# Reading a Carrier Domain Through Its Antibody

The target is a bacterial carrier domain-containing protein, a small, acid-rich helical domain. The binder is an antibody Fv, with one heavy and one light variable domain.

Target sequence: MDEVGTKIVEILKKHMKEPRDDISLSTPLTDLKIESLDLAMIVFDIEDTFGIEIPYNANEDVEDFKTVGSVVDRVKDLMAKGPEAAGAKA

Starting design: VH: EVQLVQSGAEVKKPGSSVKVSCKASGYIFTFSLMHWVRQAPGQSLEWIGYIQAYYGRIDYNQKFKNRATLTVDNPTNTAYMELSSLRSEDTAFYYCVNQDFFSFYWGQGTLVTVSS VL: DIQLTQSPSTLSASVGDRVTITCRASESLSLLLILSITWFQQKPGKAPKLLMYALSILESGVPSRFSGSGSGTEFTLTISSLQPDDFATYYCQQRRSARWSFGQGTKVEVK

Backbone model:
């Protein structure tokens, strides 16, 4: 799991009632037992961590946010919107 | 823990520039943001902007967009805020600020005094 | 950008008083943005101190006499029974896509 994925798992664990160490990219978000209010806070933490804007008001993100991997992919796509930066990966 | 240590106080003439440094420790620049905030003595807090060190993403308060420049030197883990065309109204404490989730880490502040 | 306007700018109060500080946003905030509402306490000569985050969650060590609420455009910080340590300036703050804005501050001073 790359640095972006690792950071997103850390954010997800923060908002889980019972954090787990067995989270992978294929893990469904529904398996993490995150309440809908906690999901809004997760979006907030991701935006602040990565300096991006996730379109929350569209609410179509529910389908885009099915697995941990799909969240990571969405975040990477949003990060790529700005000017190209040297060393986007660690 | 994040620690932010800023450069010392500066006295500047109108029309000149100032560059304030903020050295971070316990802070990984890969995906983190550094914000800059100022406060004139006895006045309100004012957000200047942020820089995301790794990607070089920068955003400014519109008020400062044409005069402020935010940069980072990754090898030294140091952020910089430069303000040009200084006026007396720019006399303020300048803070670097890192937000980690809901924790805020403030530098100690740098007093910049602009006087003729 | 979202502008925050605090009221009152200055509030004179006595120990034991109930104090309410209002922060108004220039546009109605979504649920996500409401959770960005943050309150700082600042005393002279010091950097601001985090008091409350996510609209209503107290920072560790903050007494339960502080509370926060709000929705839409109006957000409040309430001190149920003012104590001597509470004379300070209070700032609301919000963030949107990592862009910050601060209210202009409310000074709570001895009556």
């Amino acid at each position: 799991m790359d640095e972006v994925g690792t950071k997103i798992v850390e954010i997800l664990k923060k908002h889980m009632k019972e954090p787990r160490d067995d989270i992978s990219l294929s893990t469904p978000l529904t398996d993490l037992k995150i309440e809908s209010l906690d999901l809004a806070m997760i979006v907030f933490d991701i935006e602040d961590t990565f300096g991006i804007e996730i379109p929350y008001n569209a609410n179509e993100d529910v389908e885009d946010f099915k697995t941990v991997g799909s969240v990571v992919d969405r975040v990477k796509d949003l990060m790529a919107k700005g000017p190209e930066a040297a060393g986007a990966k660690a | 823990e994040v620690q932010l240590v800023q450069s010392g106080a500066e006295v500047k003439k109108p029309g000149s520039s100032v560059k304030v440094s903020c050295k971070a420790s316990g802070y990984i620049f890969t995906f983190s943001l550094m914000h800059w905030v100022r406060q004139a003595p006895g006045q309100s807090l004012e957000w200047i902007g942020y820089i995301q060190a790794y990607y070089g993403r920068i955003d400014y308060n519109q008020k400062f967009k044409n005069r402020a420049t935010l940069t980072v030197d990754n090898p030294t883990n140091t952020a910089y805020m430069e303000l040009s065309s200084l006026r007396s109204e720019d006399t303020a404490f300048y803070y670097c600020v890192n937000q980690d989730f809901f924790s805020f880490y403030w530098g100690q502040g740098t007093l910049v005094t602009v006087s003729s | 950008d979202i502008q925050l306007t605090q009221s009152p700018s200055t509030l004179s109060a006595s120990v034991g008083d109930r104090v309410t500080i209002t922060c108004r946003a220039s546009e109605s905030l979504s649920l996500l943005l409401i959770l960005s509402i943050t309150w700082f306490q600042q005393k002279p000569g010091k950097a601001p101190k985090l008091l409350m985050y996510a609209l209503s969650i107290l920072e560790s060590g903050v007494p339960s006499r502080f509370s926060g609420s709000g929705s839409g455009t109006e957000f409040t910080l309430t001190i149920s029974s003012l104590q001597p340590d509470d004379f300070a300036t209070y700032y609301c703050q919000q963030r949107r896509s990592a862009r910050w804005s601060f209210g202009q501050g409310t000074k709570v001073e001895v009556k």

Residues are numbered sequentially along each chain. Every structure and binding effect here is computed, not measured.

How does the starting design sit? Heavy F31 covers target E3, V4, F50 and M79, and heavy Y55 also meets M79. Heavy F101 lies against target I11, K14 and D45. On the other side, light L32 and L35 rest on a greasy patch that includes target L37, A40 and F44, while light R95 pairs its charge with target D48.

Each variant is compared with the template, meaning the best design so far. Substitutions enter the template only if predicted binding improves.

## Heavy Y55F with light L35K

Problem: Can heavy Y55F plus light L35K be regarded as beneficial for predicted engagement of the target?

Solution: Yes, the pair is predicted to be beneficial, and both substitutions join the template. Heavy Y55 touches only target M79; F55 also reaches E3, V4 and F50. Light L35 leaves target L37 and A40, and K35 lies along M41. The pose shifts too. Losing a hydroxyl plausibly suits the nonpolar surface around F50, but the two effects cannot be separated.

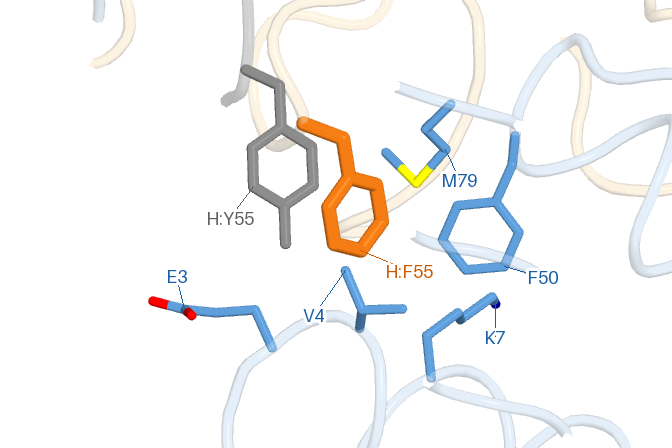
Heavy Y55F, old side chain gray and new one orange, near target E3, V4, K7, F50 and M79 in blue, with the old binder laid onto the new pose. The close-ups each come from a single predicted structure, whose polar contacts are dashed; a bond that most other predictions lack is treated as absent in the text.

## Light L32Y

Problem: Does light L32Y make the modelled binder–target association less stable?

Solution: Yes, the association is predicted to become less stable, so L32 stays. It rests on target A40, V43 and F44; Y32 keeps A40, gains Y56 and loses the other two. The larger, more polar side chain probably fits this greasy patch less well.

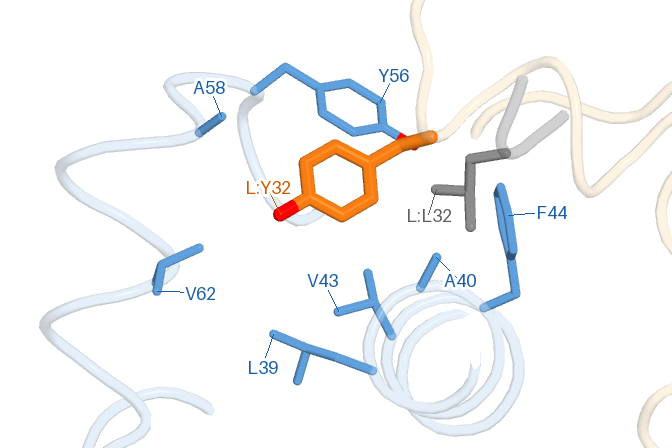
Light L32Y near target A40, V43, F44 and Y56.

## Heavy Q99E with heavy F101W

Problem: Is predicted binding diminished in the variant carrying heavy Q99E and heavy F101W?

Solution: Yes, by a large margin, and the template is unchanged. Q99 hydrogen-bonds to target D48, and F101 lies among H15, M41, F44 and D45. The model cannot place either new side chain reliably. An added acid near D48 would be expected to repel it, though the bulkier tryptophan may share the blame.

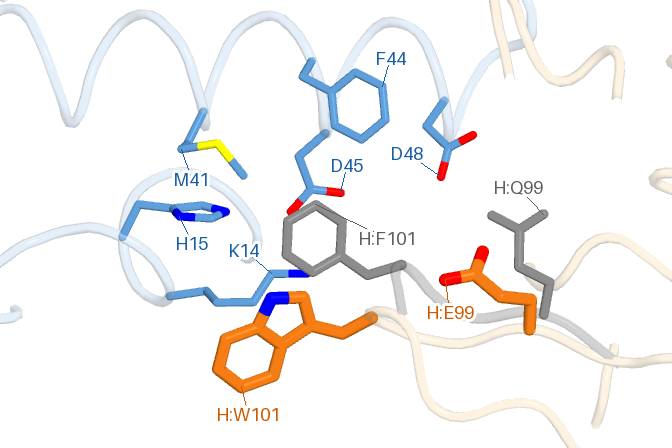
Heavy F101W and Q99E near target K14, H15, M41, F44, D45 and D48, with the variant laid onto the earlier design's pose.

## Heavy R57L

Problem: A colleague thinks the heavy R57L variant should bind more poorly than the template. Does the prediction agree?

Solution: No, predicted binding is comparable, and R57 is retained. Its side chain hydrogen-bonds to the backbone of target F50, G51 and M79. L57 gives up all three bonds and rests on F50 instead. That nonpolar contact may compensate, but the contacts alone do not explain so even a result.

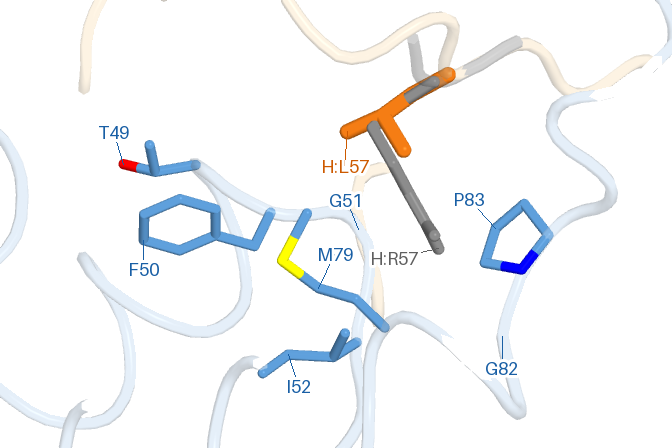
Heavy R57L near target F50, G51, M79 and P83.

## Heavy Y50D with heavy I58V

Problem: Do heavy Y50D and heavy I58V together reduce how well the binder is expected to hold the target?

Solution: Yes, the predicted hold is reduced, and neither substitution is kept. Y50 only grazes target G51, and I58 skims P83, A86 and G87; their replacements make no steady contact. The pose shifts, and heavy Y54 loses E3 while F55 loses V4. Both new side chains are smaller, which may explain the lost reach, but the pair hides which matters more.

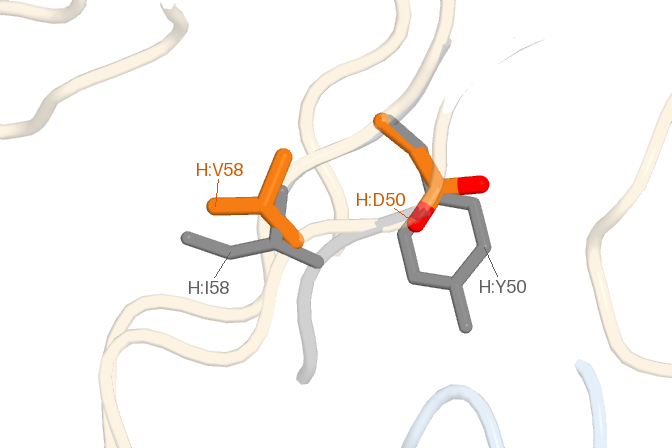
Heavy I58V and Y50D, with the old binder laid onto the new pose and no target residue close enough to be drawn.

## Light K35W

Problem: Can light K35W be regarded as beneficial for predicted engagement?

Solution: No, it is predicted to be detrimental, and K35 stays. K35 lies along target M41, whereas W35 covers L37, A40 and F44. That looks like a gain, yet light L32 loses F44 and light R95 loses its packing against D48. The bulky ring probably crowds its neighbors.

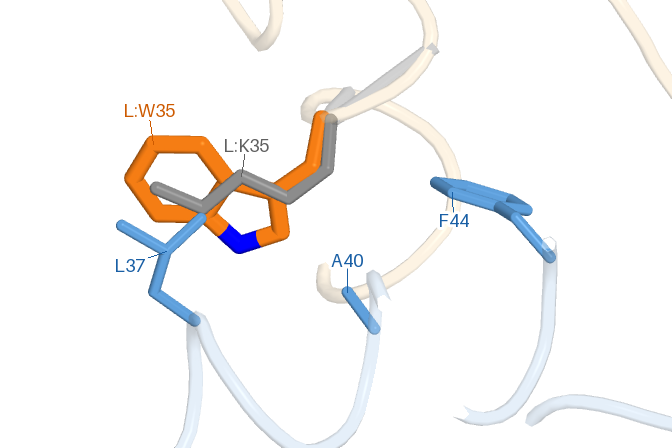
Light K35W near target L37, A40 and F44, with the old binder laid onto the new pose.

## Heavy Y54R with heavy R57F

Problem: Do heavy Y54R and heavy R57F make the modelled association less stable?

Solution: Yes, it is predicted to be less stable, and the template stands. R54 keeps Y54's contact with target E3 and adds a salt bridge. F57 exchanges R57's hydrogen bonds for contact with F50 and M79. Meanwhile, light S97 loses its hydrogen bond to the backbone of I52. The new charge pair evidently does not offset the rest, but the contacts do not show which substitution is at fault.

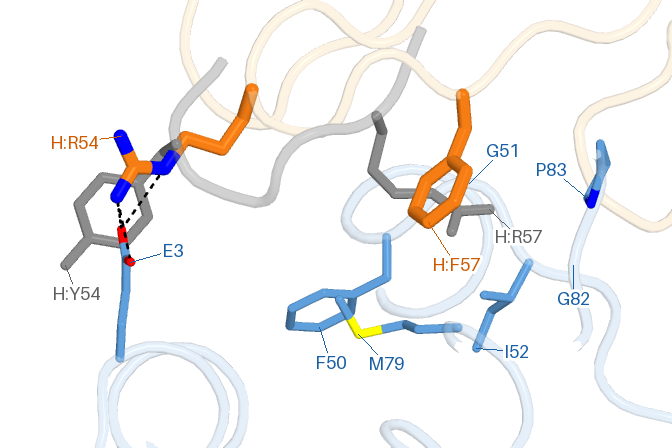
Heavy R57F and Y54R near target E3, F50, G51 and M79.

## Heavy R57K with heavy F101G

Problem: Is predicted binding diminished by heavy R57K together with heavy F101G?

Solution: Yes, diminished, and neither substitution is adopted. K57 keeps a hydrogen bond to the backbone of target G51 but loses those to F50 and M79. F101 covers H15, M41, F44 and D45, while G101 only brushes D45, D48 and T49. Glycine has no side chain to fill that space, a likely contributor, though the pair does not isolate it.

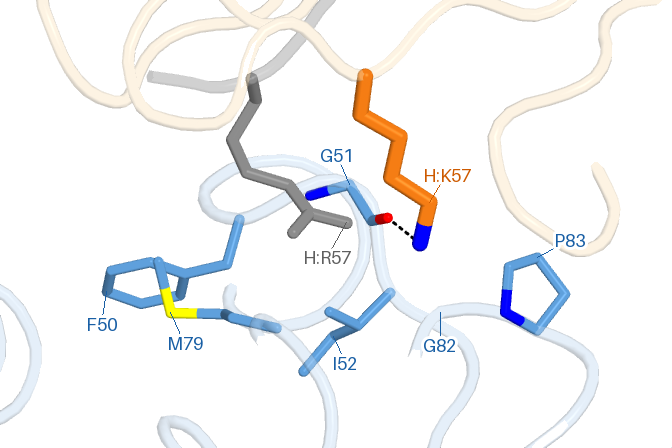
Heavy R57K near target F50, G51, M79 and P83.

## Heavy F31Y with heavy F102D

Problem: Would you expect the variant with heavy F31Y and heavy F102D to bind more poorly than the template?

Solution: The prediction says no: it binds more strongly, and both substitutions enter the template. F31 rests on target K7 alone, while Y31 spans E3, V4, K7, T49 and F50. F102 leaves F44, and D102 forms a salt bridge with K14, despite lying near the like-charged E10. In the shifted pose, heavy Y27 and T30 also hydrogen-bond to E3. Opposite charges at K14 plausibly help, but credit belongs to the pair.

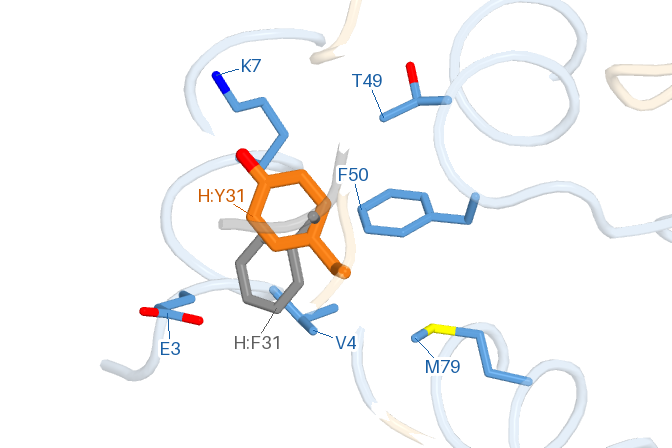
Heavy F31Y near target E3, V4, K7, T49 and F50, with the old binder laid onto the new pose.

## Heavy Y50G with heavy F55L

Problem: Do heavy Y50G and heavy F55L reduce the predicted hold on the target?

Solution: Yes, the hold is predicted to weaken, so Y50 and F55 remain. Y50 now hydrogen-bonds to the backbone of target G51, and G50 has no side chain with which to do so. F55 touches M79 and A80; L55 keeps only M79. Either loss may contribute.

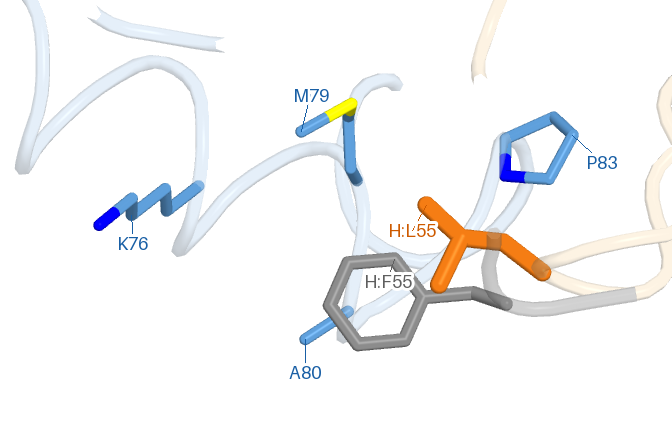
Heavy F55L near target K76, M79, A80 and P83.

## Light L32I with light R95H

Problem: Can light L32I plus light R95H be regarded as beneficial for predicted engagement?

Solution: No, the pair is predicted to be strongly detrimental and is dropped. I32 keeps target A40 and even gains F44. R95 has a salt bridge with D48, where H95 has only a hydrogen bond and packing. Histidine usually carries less positive charge than arginine, which may weaken the pairing, but the variant does not isolate it.

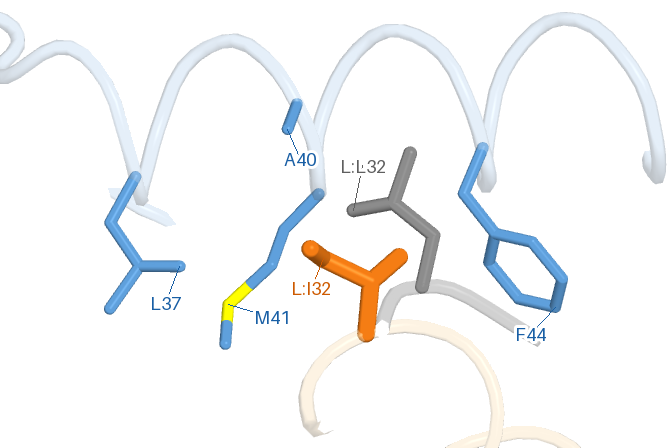
Light L32I near target L37, A40, M41 and F44.

## Heavy F29G with light S97Y

Problem: Do heavy F29G and light S97Y make the modelled association less stable?

Solution: Yes, much less stable by prediction, and the template holds. F29 rests on target E3, but G29 makes no steady contact. S97 loses its hydrogen bond to the backbone of I52, and the larger Y97 lies against E47 and E53. Removing a whole aromatic ring is a plausible cost, though S97Y may matter equally.

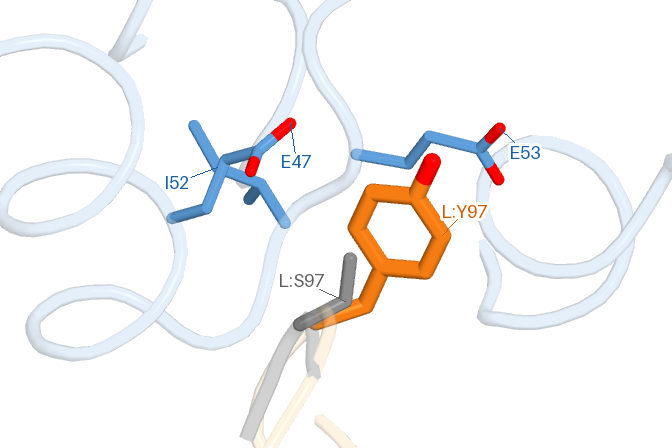
Light S97Y near target E47, I52 and E53.

## Heavy F101L

Problem: Is predicted binding diminished in the heavy F101L variant?

Solution: No, it is enhanced, and L101 enters the template. F101 touches target K7, E10, I11, K14 and D45; L101 keeps only E10, I11 and D45. Fewer contacts yet a better prediction: perhaps the smaller aliphatic side chain fits beside I11 with less crowding.

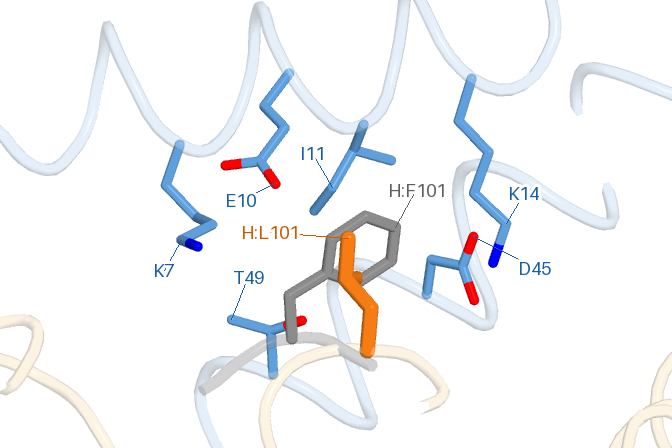
Heavy F101L near target K7, E10, I11, K14 and D45.

## Heavy Y27K with heavy Y50F

Problem: Suppose a colleague expects heavy Y27K plus heavy Y50F to bind more poorly than the template. Is that the prediction?

Solution: Yes, the colleague and the prediction agree, and both tyrosines stay. Y27 merely skims target E3, and K27 finds no steady contact. F50 still rests on G51 but lacks the hydroxyl needed for Y50's hydrogen bond to that residue's backbone. This loss may matter, though Y27K is not ruled out as a cause.

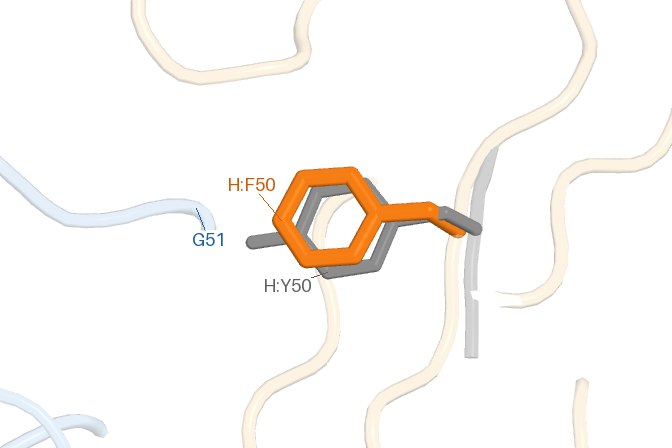
Heavy Y50F near target G51.

## Heavy F29Y with heavy Q99D

Problem: Do heavy F29Y and heavy Q99D reduce the expected hold on the target?

Solution: Yes, the predicted hold is reduced, and neither is kept. Y29 retains F29's contacts with target E3 and K7. Q99, however, hydrogen-bonds to D48, while D99 sets a like charge beside it. Repulsion there is the likelier cause, though not an isolated one.

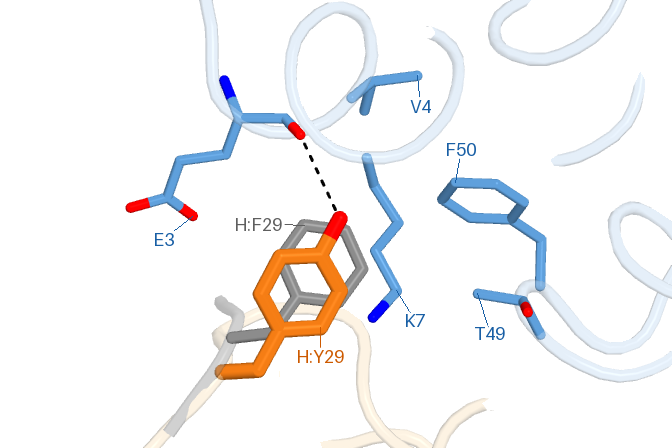
Heavy F29Y near target E3, V4, K7, T49 and F50.

## Heavy R57F with light S97A

Problem: Can heavy R57F with light S97A be regarded as beneficial for predicted engagement?

Solution: No, it is predicted to be inconsequential, and the template is unchanged. F57 replaces R57's three backbone-directed hydrogen bonds with contact on target G51 and P83. A97 loses S97's bond to the backbone of I52 and only grazes its surroundings. The contacts do not readily explain why so little changes.

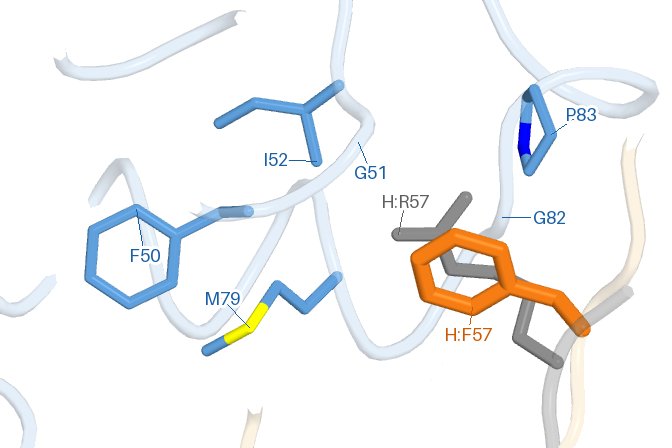
Heavy R57F near target F50, G51, M79 and P83.

## Heavy F29V with heavy L101V

Problem: Do heavy F29V and heavy L101V make the modelled association less stable?

Solution: Yes, far less stable by prediction, so F29 and L101 remain. V29 loses target E3 and K7. V101 loses E10, I11 and D45, only skimming K14, D48 and T49. The pose shifts, and heavy Y31 parts from F50. Valine is smaller than either original residue and probably falls short, but the two losses cannot be weighed separately.

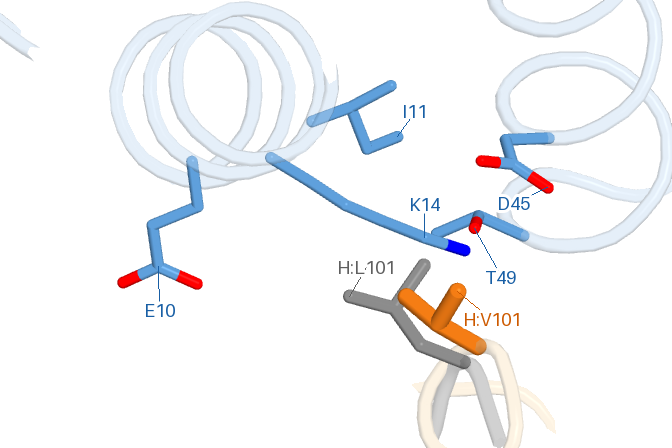
Heavy L101V near target E10, I11, K14, D45 and T49.

## Heavy R57K with heavy D100E

Problem: Is predicted binding diminished by heavy R57K together with heavy D100E?

Solution: Yes, diminished, and neither substitution is kept. K57 retains only the hydrogen bond to the backbone of target G51. E100 preserves D100's salt bridge with K7 and even escapes the like charge of E10. Elsewhere, heavy L101 loses D45 and light R95 loses its packing on D48. Those losses may outweigh the relief, but their source is unresolved.

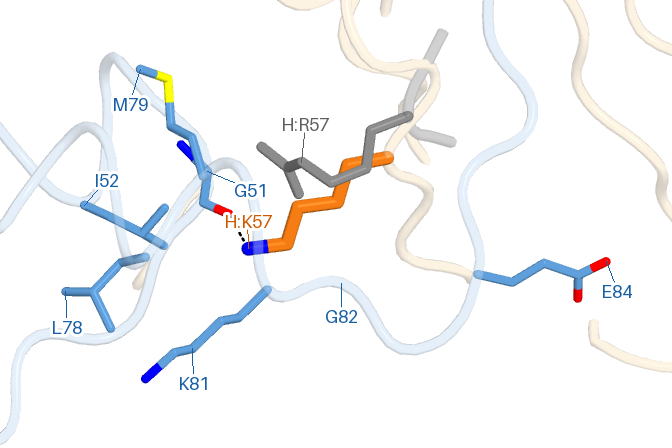
Heavy R57K near target G51, M79, G82 and E84.

## The final design

The best design is the template as it stands after heavy F101L. It carries heavy F31Y, Y55F, F101L and F102D, with light L35K, and is predicted to bind far better than the start.

Final design: VH: EVQLVQSGAEVKKPGSSVKVSCKASGYIFTYSLMHWVRQAPGQSLEWIGYIQAYFGRIDYNQKFKNRATLTVDNPTNTAYMELSSLRSEDTAFYYCVNQDLDSFYWGQGTLVTVSS VL: DIQLTQSPSTLSASVGDRVTITCRASESLSLLLIKSITWFQQKPGKAPKLLMYALSILESGVPSRFSGSGSGTEFTLTISSLQPDDFATYYCQQRRSARWSFGQGTKVEVK

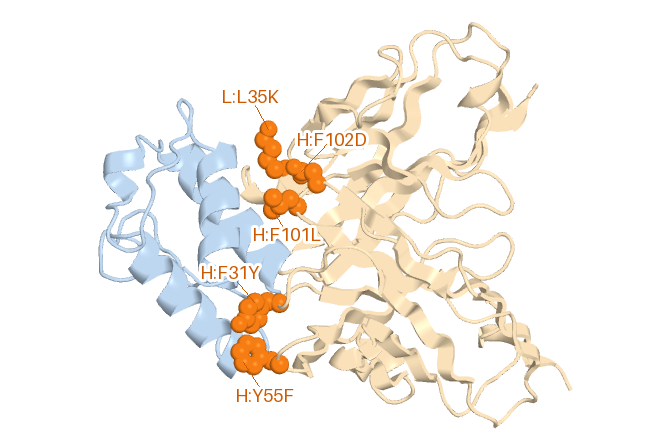
The whole final complex, target pale blue and binder pale orange, with side chains that differ from the start shown as orange spheres.

## What this target wants from a binder

The predictions favor aromatic side chains at heavy 31 and 55, over target E3, V4, F50 and M79. Heavy 29 also seems to want an aromatic ring: both variants that remove it fare far worse, though each carries a second substitution. Heavy Y50 is worth keeping for its hydrogen bond to G51, since every replacement tried there accompanies a decline.

At heavy 101, leucine beats phenylalanine beside I11; tryptophan, glycine and valine appear only in poorer pairs. Charge should be matched: heavy D100 with K7, heavy D102 with K14, light R95 with D48. Heavy 99 favors neutral, polar glutamine, and acids facing D48 are best avoided.

On the light chain, leucine at 32 suits the greasy patch around A40 and F44, and lysine at 35 is preferred to a bulky tryptophan. Position 97 seems to favor a small residue, with doubt, because it changes only in pairs. Heavy 57 is the most forgiving: leucine matches arginine, and phenylalanine's result varies with its partner. Lysine there has only accompanied declines, never alone.